Designing a minibinder against a Pseudonocardiales recombinase domain

The binder covers a mostly helical surface of the target, where nonpolar side chains lie between polar and charged ones, with loop residues along the edge. The target is a resolvase/invertase-type recombinase catalytic domain-containing protein from a Pseudonocardiales bacterium, and the binder is a helical minibinder of 90 residues. All structures and binding effects here are computed rather than measured, however plausible they look.

Target sequence: MTANVRPLAFGYLRLSATDPPDVTDQLIAALHAHAYREGLALADIYLDLLDPPVDHPDRSGFCTLMDTLRRYDTCTVLIPTPGHLSRQPDNYAARRTIIEAEAGARLLVIHPAAMSTEQADQ

Starting binder: SIRDRSLAILDAIEKLLNKEEVDFTKLEEALAQLRKLFKMADPNGAKIVQAMQIIAKNAHEAGKKANDPETEGLLLLMVKILKRRARRIN

A model of the two together, with the target as the first chain:
């Protein structure tokens, strides 16, 4: 009897440091809306810079996400588009493999054919 | 399985090395040895540790030669995951 507990989900976004607040809000709202449609409990959203400066830490949000995923057996990771993992196809595939292999997590891409990281709902 | 998922990580590392045209003979030989060990029913733990030591030593150099910070960070992350999984198998 598992009537009211939704499966756990986590969001991941890459954002430009110069994005206006409404782009960020739209992406966050899209993650929440999609989690709701899929019957998932969206517990947290992890963030990284899209194009970090040379001396800025890269992908620290992704590493924190991976630490979190290891604590759970069956999680879903939501991203708006593939570009939030990488715009380089081989790097995207490797990051997808890490998510799926590390914790048995499922990757759910809201707009799998879209290439832009700014698309929230299309 | 844990071994199937570890083999998937090894596949991803090898694909990234080929994409970036990075040639590290010691790293490639250690990855191949680790792949063989992960396919065995009862792998020798000392050989796993030895292969991981070579991989860890050479992964930093391979990442630098990729000349792409995204790929460098991704390579090092996958090596970290392999180290964790090697401890679970050992």
């Amino acid at each position: 009897m598992t009537a009211n507990v939704r499966p756990l989900a986590f969001g991941y976004l890459r954002l430009s440091a110069t994005d206006p607040p409404d782009v960020t809000d739209q992406l966050i709202a899209a993650l929440h809306a999609h989690a709701y449609r899929e019957g998932l409990a969206l517990a947290d959203i992890y963030l990284d810079l899209l194009d970090p400066p040379v001396d800025h830490p890269d992908r620290s949000g992704f590493c924190t996400l991976m630490d979190t995923l290891r604590r759970y057996d069956t999680c879903t990771v939501l991203i708006p588009t593939p570009g939030h993992l990488s715009r380089q196809p081989d790097n995207y595939a490797a990051r997808r493999t890490i998510i799926e292999a590390e914790a048995g997590a499922r990757l759910l891409v809201i707009h799998p054919a879209a290439m832009s990281t700014e698309q929230a709902d299309q | 399985s844990i071994r199937d998922r570890s083999l998937a990580i090894l596949d991803a590392i090898e694909k990234l090395l080929n994409k970036e045209e990075v040639d590290f003979t010691k790293l490639e030989e250690a990855l191949a040895q680790l792949r063989k060990l992960f396919k065995m029913a009862d792998p020798n733990g000392a050989k796993i540790v030895q292969a991981m030591q070579i991989i860890a030593k050479n992964a930093h150099e391979a990442g630098k030669k990729a000349n792409d910070p995204e790929t460098e960070g991704l390579l090092l992350l996958m090596v970290k995951i392999l180290k964790r999984r090697a401890r679970r198998i050992n």

At the start, binder helices 1 and 4 and nearby loops meet the target, chiefly along its stretch from S86 to E102. Every mutation is in the binder, and each step is made from, and compared with, the best design so far.

1. Q: Is R5A/Q33R predicted to weaken or strengthen the binder's grip? R5, in helix 1, lies against target A101 and hydrogen-bonds to its backbone; Q33, in helix 2, has no lasting target contact.

A: It strengthens the predicted grip, and both mutations are carried forward. A5 still touches target A101 but cannot make the hydrogen bond, and binder R85 loses its own bond to that backbone. R33 stays clear of the target. These contacts do not explain the gain, and neither mutation can be credited alone.

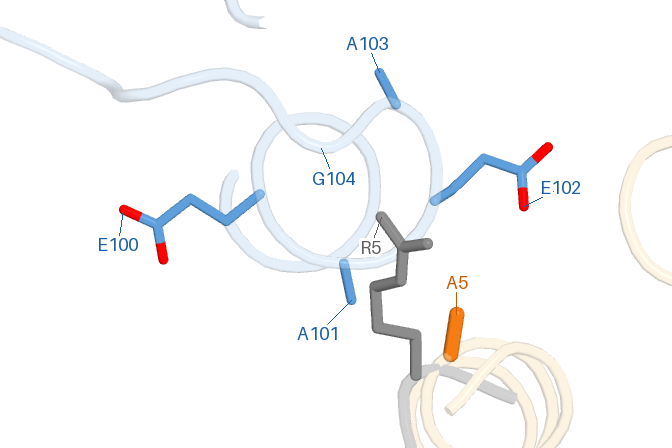
R5A beside target E100 to G104, with the old side chain gray, the new one orange and target residues blue. Only one of the repeated predictions is pictured each time, with dashes for its possible hydrogen bonds; the text follows the consensus of the predictions, so the two can differ.

2. Q: Is predicted binding gained or reduced with A8L? A8, in helix 1, only grazes target T97 and A101.

A: Neither; it is about the same, and A8 stays. L8 rests against target A101, so a larger side chain fits, but this small nonpolar contact seems to add little.

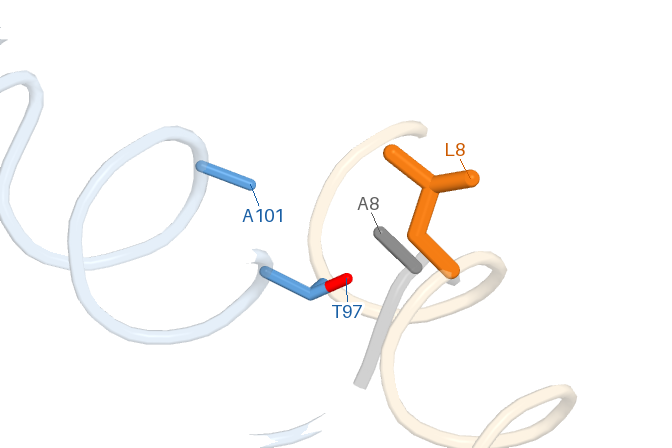
A8L with target T97 and A101.

3. Q: Would E72F/R84D be expected to disrupt binding? Both sit in helix 4. E72 has no regular target partner, while R84 forms a salt bridge with target E102 and lies near the like-charged target R70.

A: Yes, predicted binding is weaker, and the pair is dropped. Neither new residue holds a target contact. Aspartate is short and shares the charge of target E102, so the lost bridge is a likely cause, though F72 may contribute.

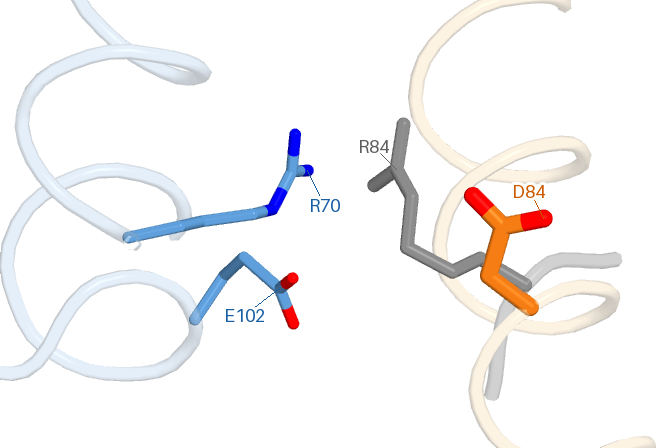
R84D with target R70 and E102.

4. Q: If E70R/L74F went into the binder, would the modelled complex be more or less stable? In helix 4, E70 hydrogen-bonds to target S86 and N91, touches N91 and, in the current model, pairs with target R14. L74 nestles against target N91, A94 and R95.

A: Far less stable in the prediction, so neither is kept. The variant cannot be placed reliably on the target, leaving its contacts unknown. A positive charge facing target R14 and a bulky ring in leucine's place could each be responsible.

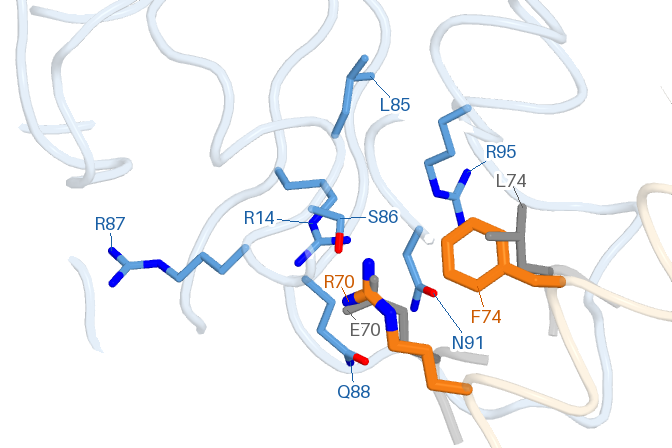
E70R/L74F laid onto the earlier design's pose, with target R14, S86, Q88, N91 and R95.

5. Q: Does E20P/L77Y weaken or strengthen the computed grip? E20 is a loop residue with no sustained target contact; L77, in helix 4, lies against target F62 and I98.

A: It strengthens the computed grip, and both join the best design so far. Y77 keeps those partners and also reaches target C63, so its ring plausibly covers more of this nonpolar patch. P20 stays off the target but might stiffen its loop, and the two effects cannot be separated.

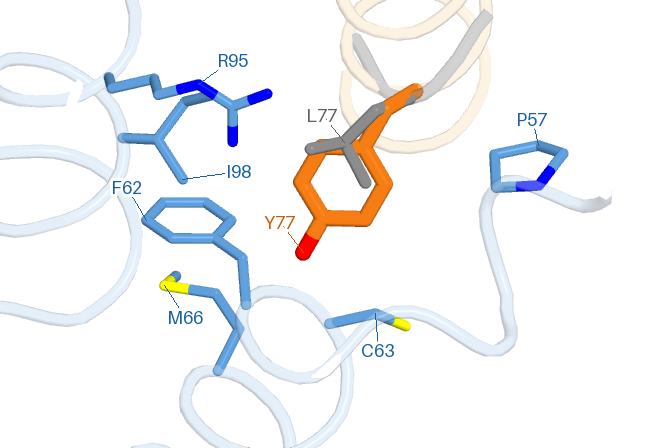
L77Y among target F62, C63, M66 and I98.

6. Q: Is modelled binding gained or reduced with R84Y? Binder R84 bridges to target E102, close to target R70.

A: Reduced in the model, so R84 stays. Y84 finds no steady partner, and a new hydrogen bond from binder R85 to the backbone of target E102 does not make up the loss. Together with step 3, this suggests that the salt bridge is worth the nearby like charge.

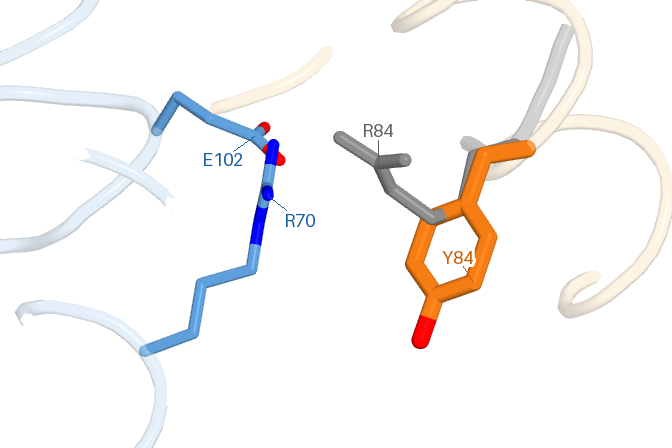
R84Y with target R70 and E102.

7. Q: Would E72R/R85K disrupt predicted binding? In helix 4, E72 brushes target V54, and R85 forms a salt bridge with target E102.

A: Yes, predicted binding falls, and both are discarded. R72 still brushes target V54 and K85 keeps the bridge, so the contacts offer no explanation. Either the charge reversal or lysine's different geometry could matter.

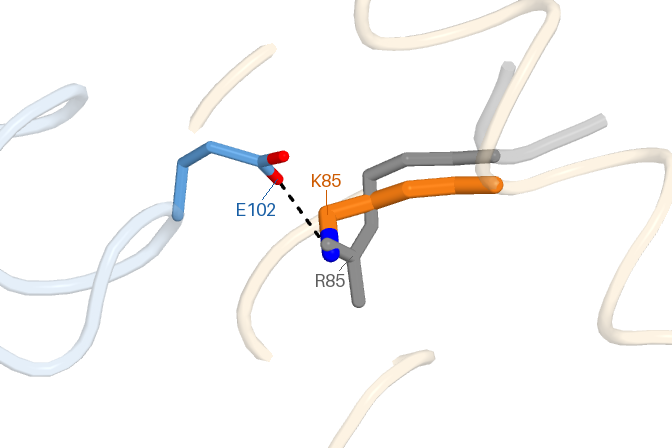
R85K with target E102.

8. Q: With I9M/L16D, would the predicted complex be more or less stable? In helix 1, I9 leans on target I98, and L16 on target N91 and A94.

A: Much less stable, as predicted, and the pair is set aside. M9 only skims target I98, and D16 skims target D90 and N91. Binder A5 and A12 lose their packing too, although binder T71 gains a hydrogen bond to target Q88 and Y77 reaches target M66. An acid beside target D90 may push helix 1 away, but methionine could share the blame.

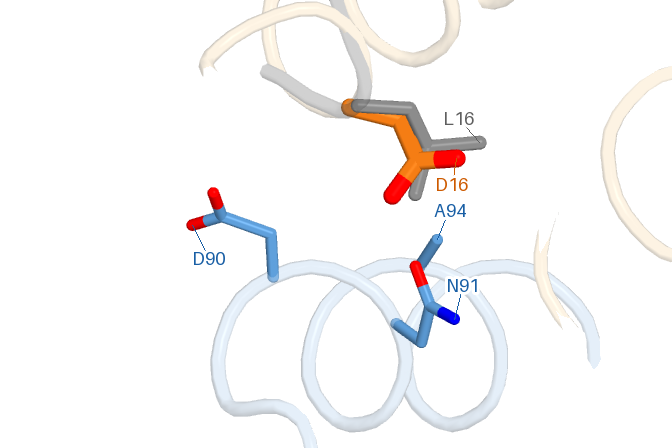
L16D with target D90, N91 and A94.

9. Q: Is K15F/E70Y expected to weaken or strengthen the grip? K15, in helix 1, lightly touches target D90; binder E70 pairs with target R14 and hydrogen-bonds to target S86 and N91.

A: It weakens the predicted grip, and neither is retained. The binder adopts a different pose, with Y70 against target P52, H56 and S60, and F15 without a partner. Losing the glutamate's polar network may remove an anchor, though its effect is not isolated here.

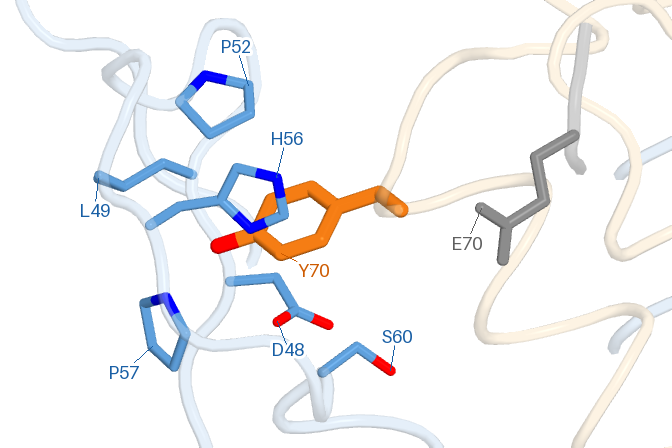
E70Y, with the old binder laid onto the new pose, near target P52, H56 and S60.

10. Q: Is computed binding gained or reduced with D68L/E72R? D68, in the loop before helix 4, hydrogen-bonds to target Q88; binder E72 is in faint contact with target V54.

A: Greatly reduced in the computation, so both are dropped. Neither new residue engages the target, although binder E70 gains a salt bridge with target R95. Leucine cannot replace the hydrogen bond, which may explain part of the loss. E72R also appears in step 7 and remains a suspect.

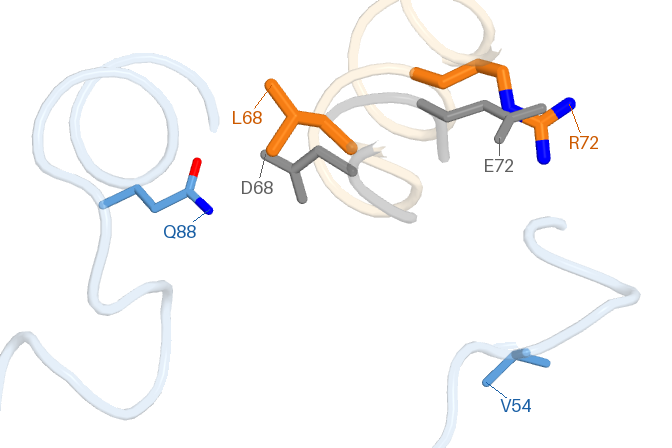
D68L/E72R with target V54 and Q88.

11. Q: Would E70N alone disrupt modelled binding? Binder E70 links target R14, S86 and N91 through its salt bridge and hydrogen bonds.

A: Yes, modelled binding is weaker, and E70 stays. N70 merely grazes target L50, P52, Q88 and N91, while binder Y77 gains contact with target M66. Asparagine is polar but shorter and neutral, so this site probably needs glutamate's reach, its charge or both, consistent with steps 4 and 9.

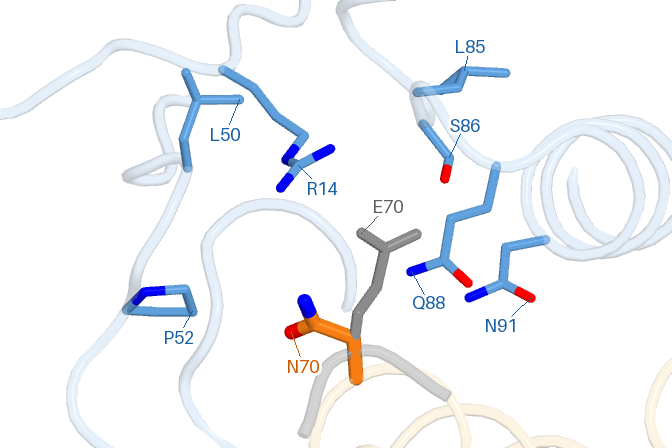
E70N with target R14, L50, P52, S86, Q88 and N91.

12. Q: If R85N went in, would the computed complex be more or less stable? Binder R85 forms a salt bridge with target E102.

A: About equally stable in the prediction, and R85 is retained. N85 hydrogen-bonds to target E102 instead. Binder Y77 and R84 gain packing with target M66 and R70 respectively, while binder A5 and A12 lose some. A positive charge seems dispensable here, so the loss in step 7 may owe more to E72R.

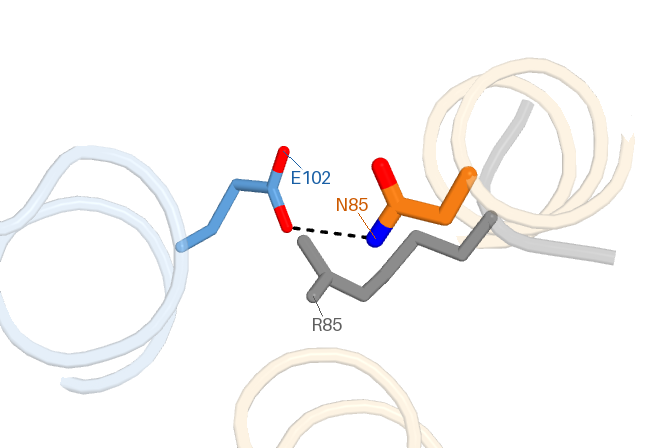
R85N with target E102.

13. Q: Does L16F weaken or strengthen the predicted grip? Binder L16 sits against target N91 and A94.

A: It weakens the predicted grip, so L16 stays. F16 touches target N91 but not A94, and binder A5 and A12 lose contact with target A101 and A94 respectively. Binder R85 gains a hydrogen bond to the backbone of target E102. As in step 8, helix 1 seems less well seated, suggesting that leucine's shape matters as well as its nonpolar character.

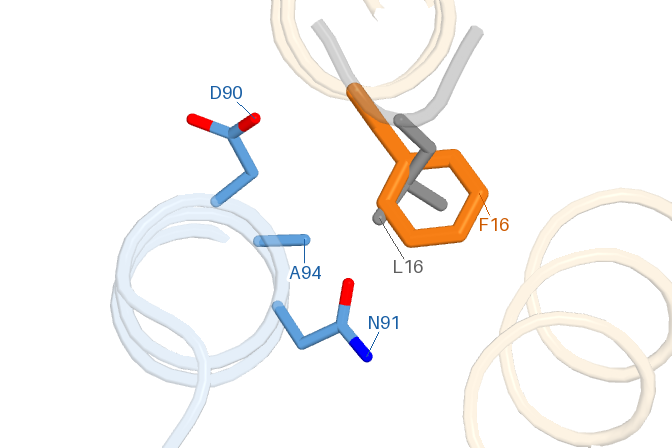
L16F with target D90, N91 and A94.

14. Q: Is predicted binding gained or reduced with K80L? K80, in helix 4, forms a salt bridge with target D58.

A: Predicted binding is reduced, and K80 is kept. L80 makes only glancing contact with target D58. Leucine has no charge to offer an aspartate, so the missing bridge is the likely reason.

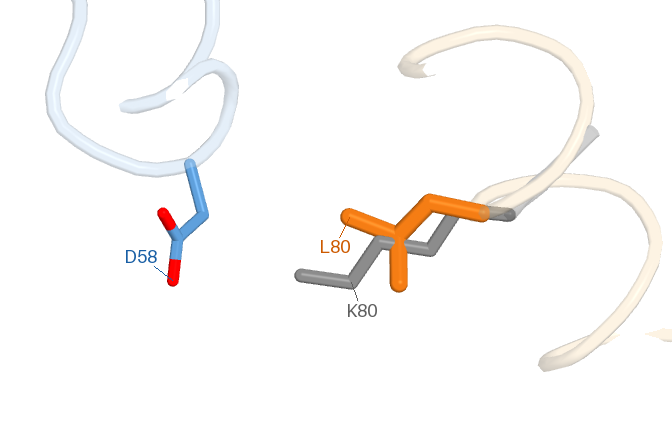
K80L with target D58.

15. Q: Would P43E be expected to disrupt binding? P43, in helix 3, has no consistent contact with the target.

A: No, it enhances predicted binding and is carried forward. E43 has no target partner either, but the pose shifts. In helix 3, N44 and K47 now meet target A101, and A51 meets target A94, while A5, I9 and A12 in helix 1 lose their contacts. Removing proline may alter the start of helix 3, so the benefit is probably indirect.

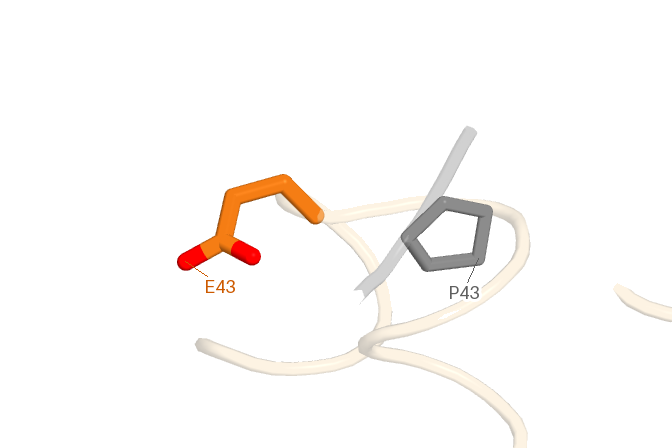
P43E, with the old binder laid onto the new pose and no target residue near enough to draw.

16. Q: With L74Y, would the modelled complex be more or less stable? Binder L74 lies against target N91 and R95.

A: Far less stable in the model, and L74 stays. Y74 keeps both partners and hydrogen-bonds to target R95, while binder E70 and K80 regain bridges to target R14 and D58 respectively. However, binder D68 and T71 lose their hydrogen bonds to target Q88, and E70 loses its bond to target N91. The ring probably pries this network apart, which fits the result with phenylalanine in step 4.

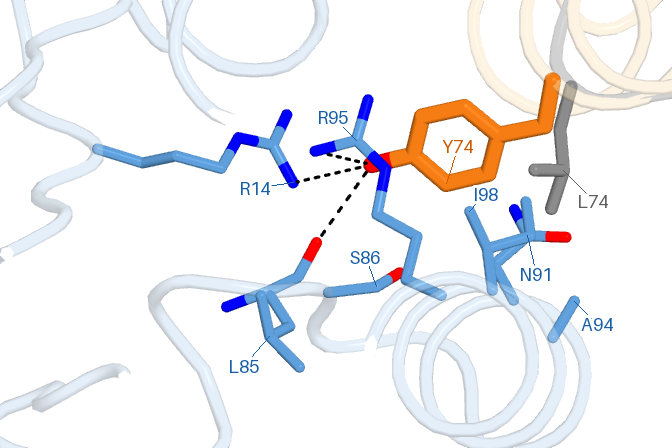
L74Y with target R14, S86, N91, A94, R95 and I98.

The best design overall comes from step 15 and carries R5A/E20P/Q33R/P43E/L77Y. It is predicted to bind far better than the start, with a confidently modelled interface.

Final binder: SIRDASLAILDAIEKLLNKPEVDFTKLEEALARLRKLFKMADENGAKIVQAMQIIAKNAHEAGKKANDPETEGLLLYMVKILKRRARRIN

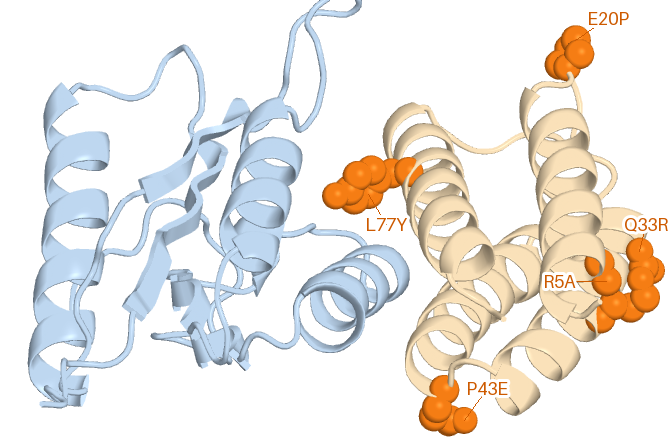
The final complex, with the target pale blue, the binder pale orange and side chains that differ from the start as orange spheres.

For this target, the predictions favor a nonpolar face on helix 4 with polar anchors at both ends. Binder Y77, M78 and I81 gather around target I98, with the tyrosine extending to target F62 and C63, while position 74 suits leucine rather than an aromatic ring. At one end, binder D68, E70 and T71 hydrogen-bond to the target's S86, Q88 and N91 cluster, and glutamate is preferred at 70. At the other, arginine at 84 pairs with target E102, while 85 tolerates asparagine. Lysine is favored over leucine at 80, although its bridge is absent from the final model.

Helix 3 completes the final interface, with binder N44, K47, I48, A51, I54, I55 and N58 meeting target A101, E102, A94 and D90, though none of these is tested by mutation. In the earlier pose, helix 1 lies there instead and prefers leucine at 16. The predictions argue against removing the charges at binder 70, 80 and 84, or adding bulk at 74, and suggest caution at 68 and 72, which change only in pairs.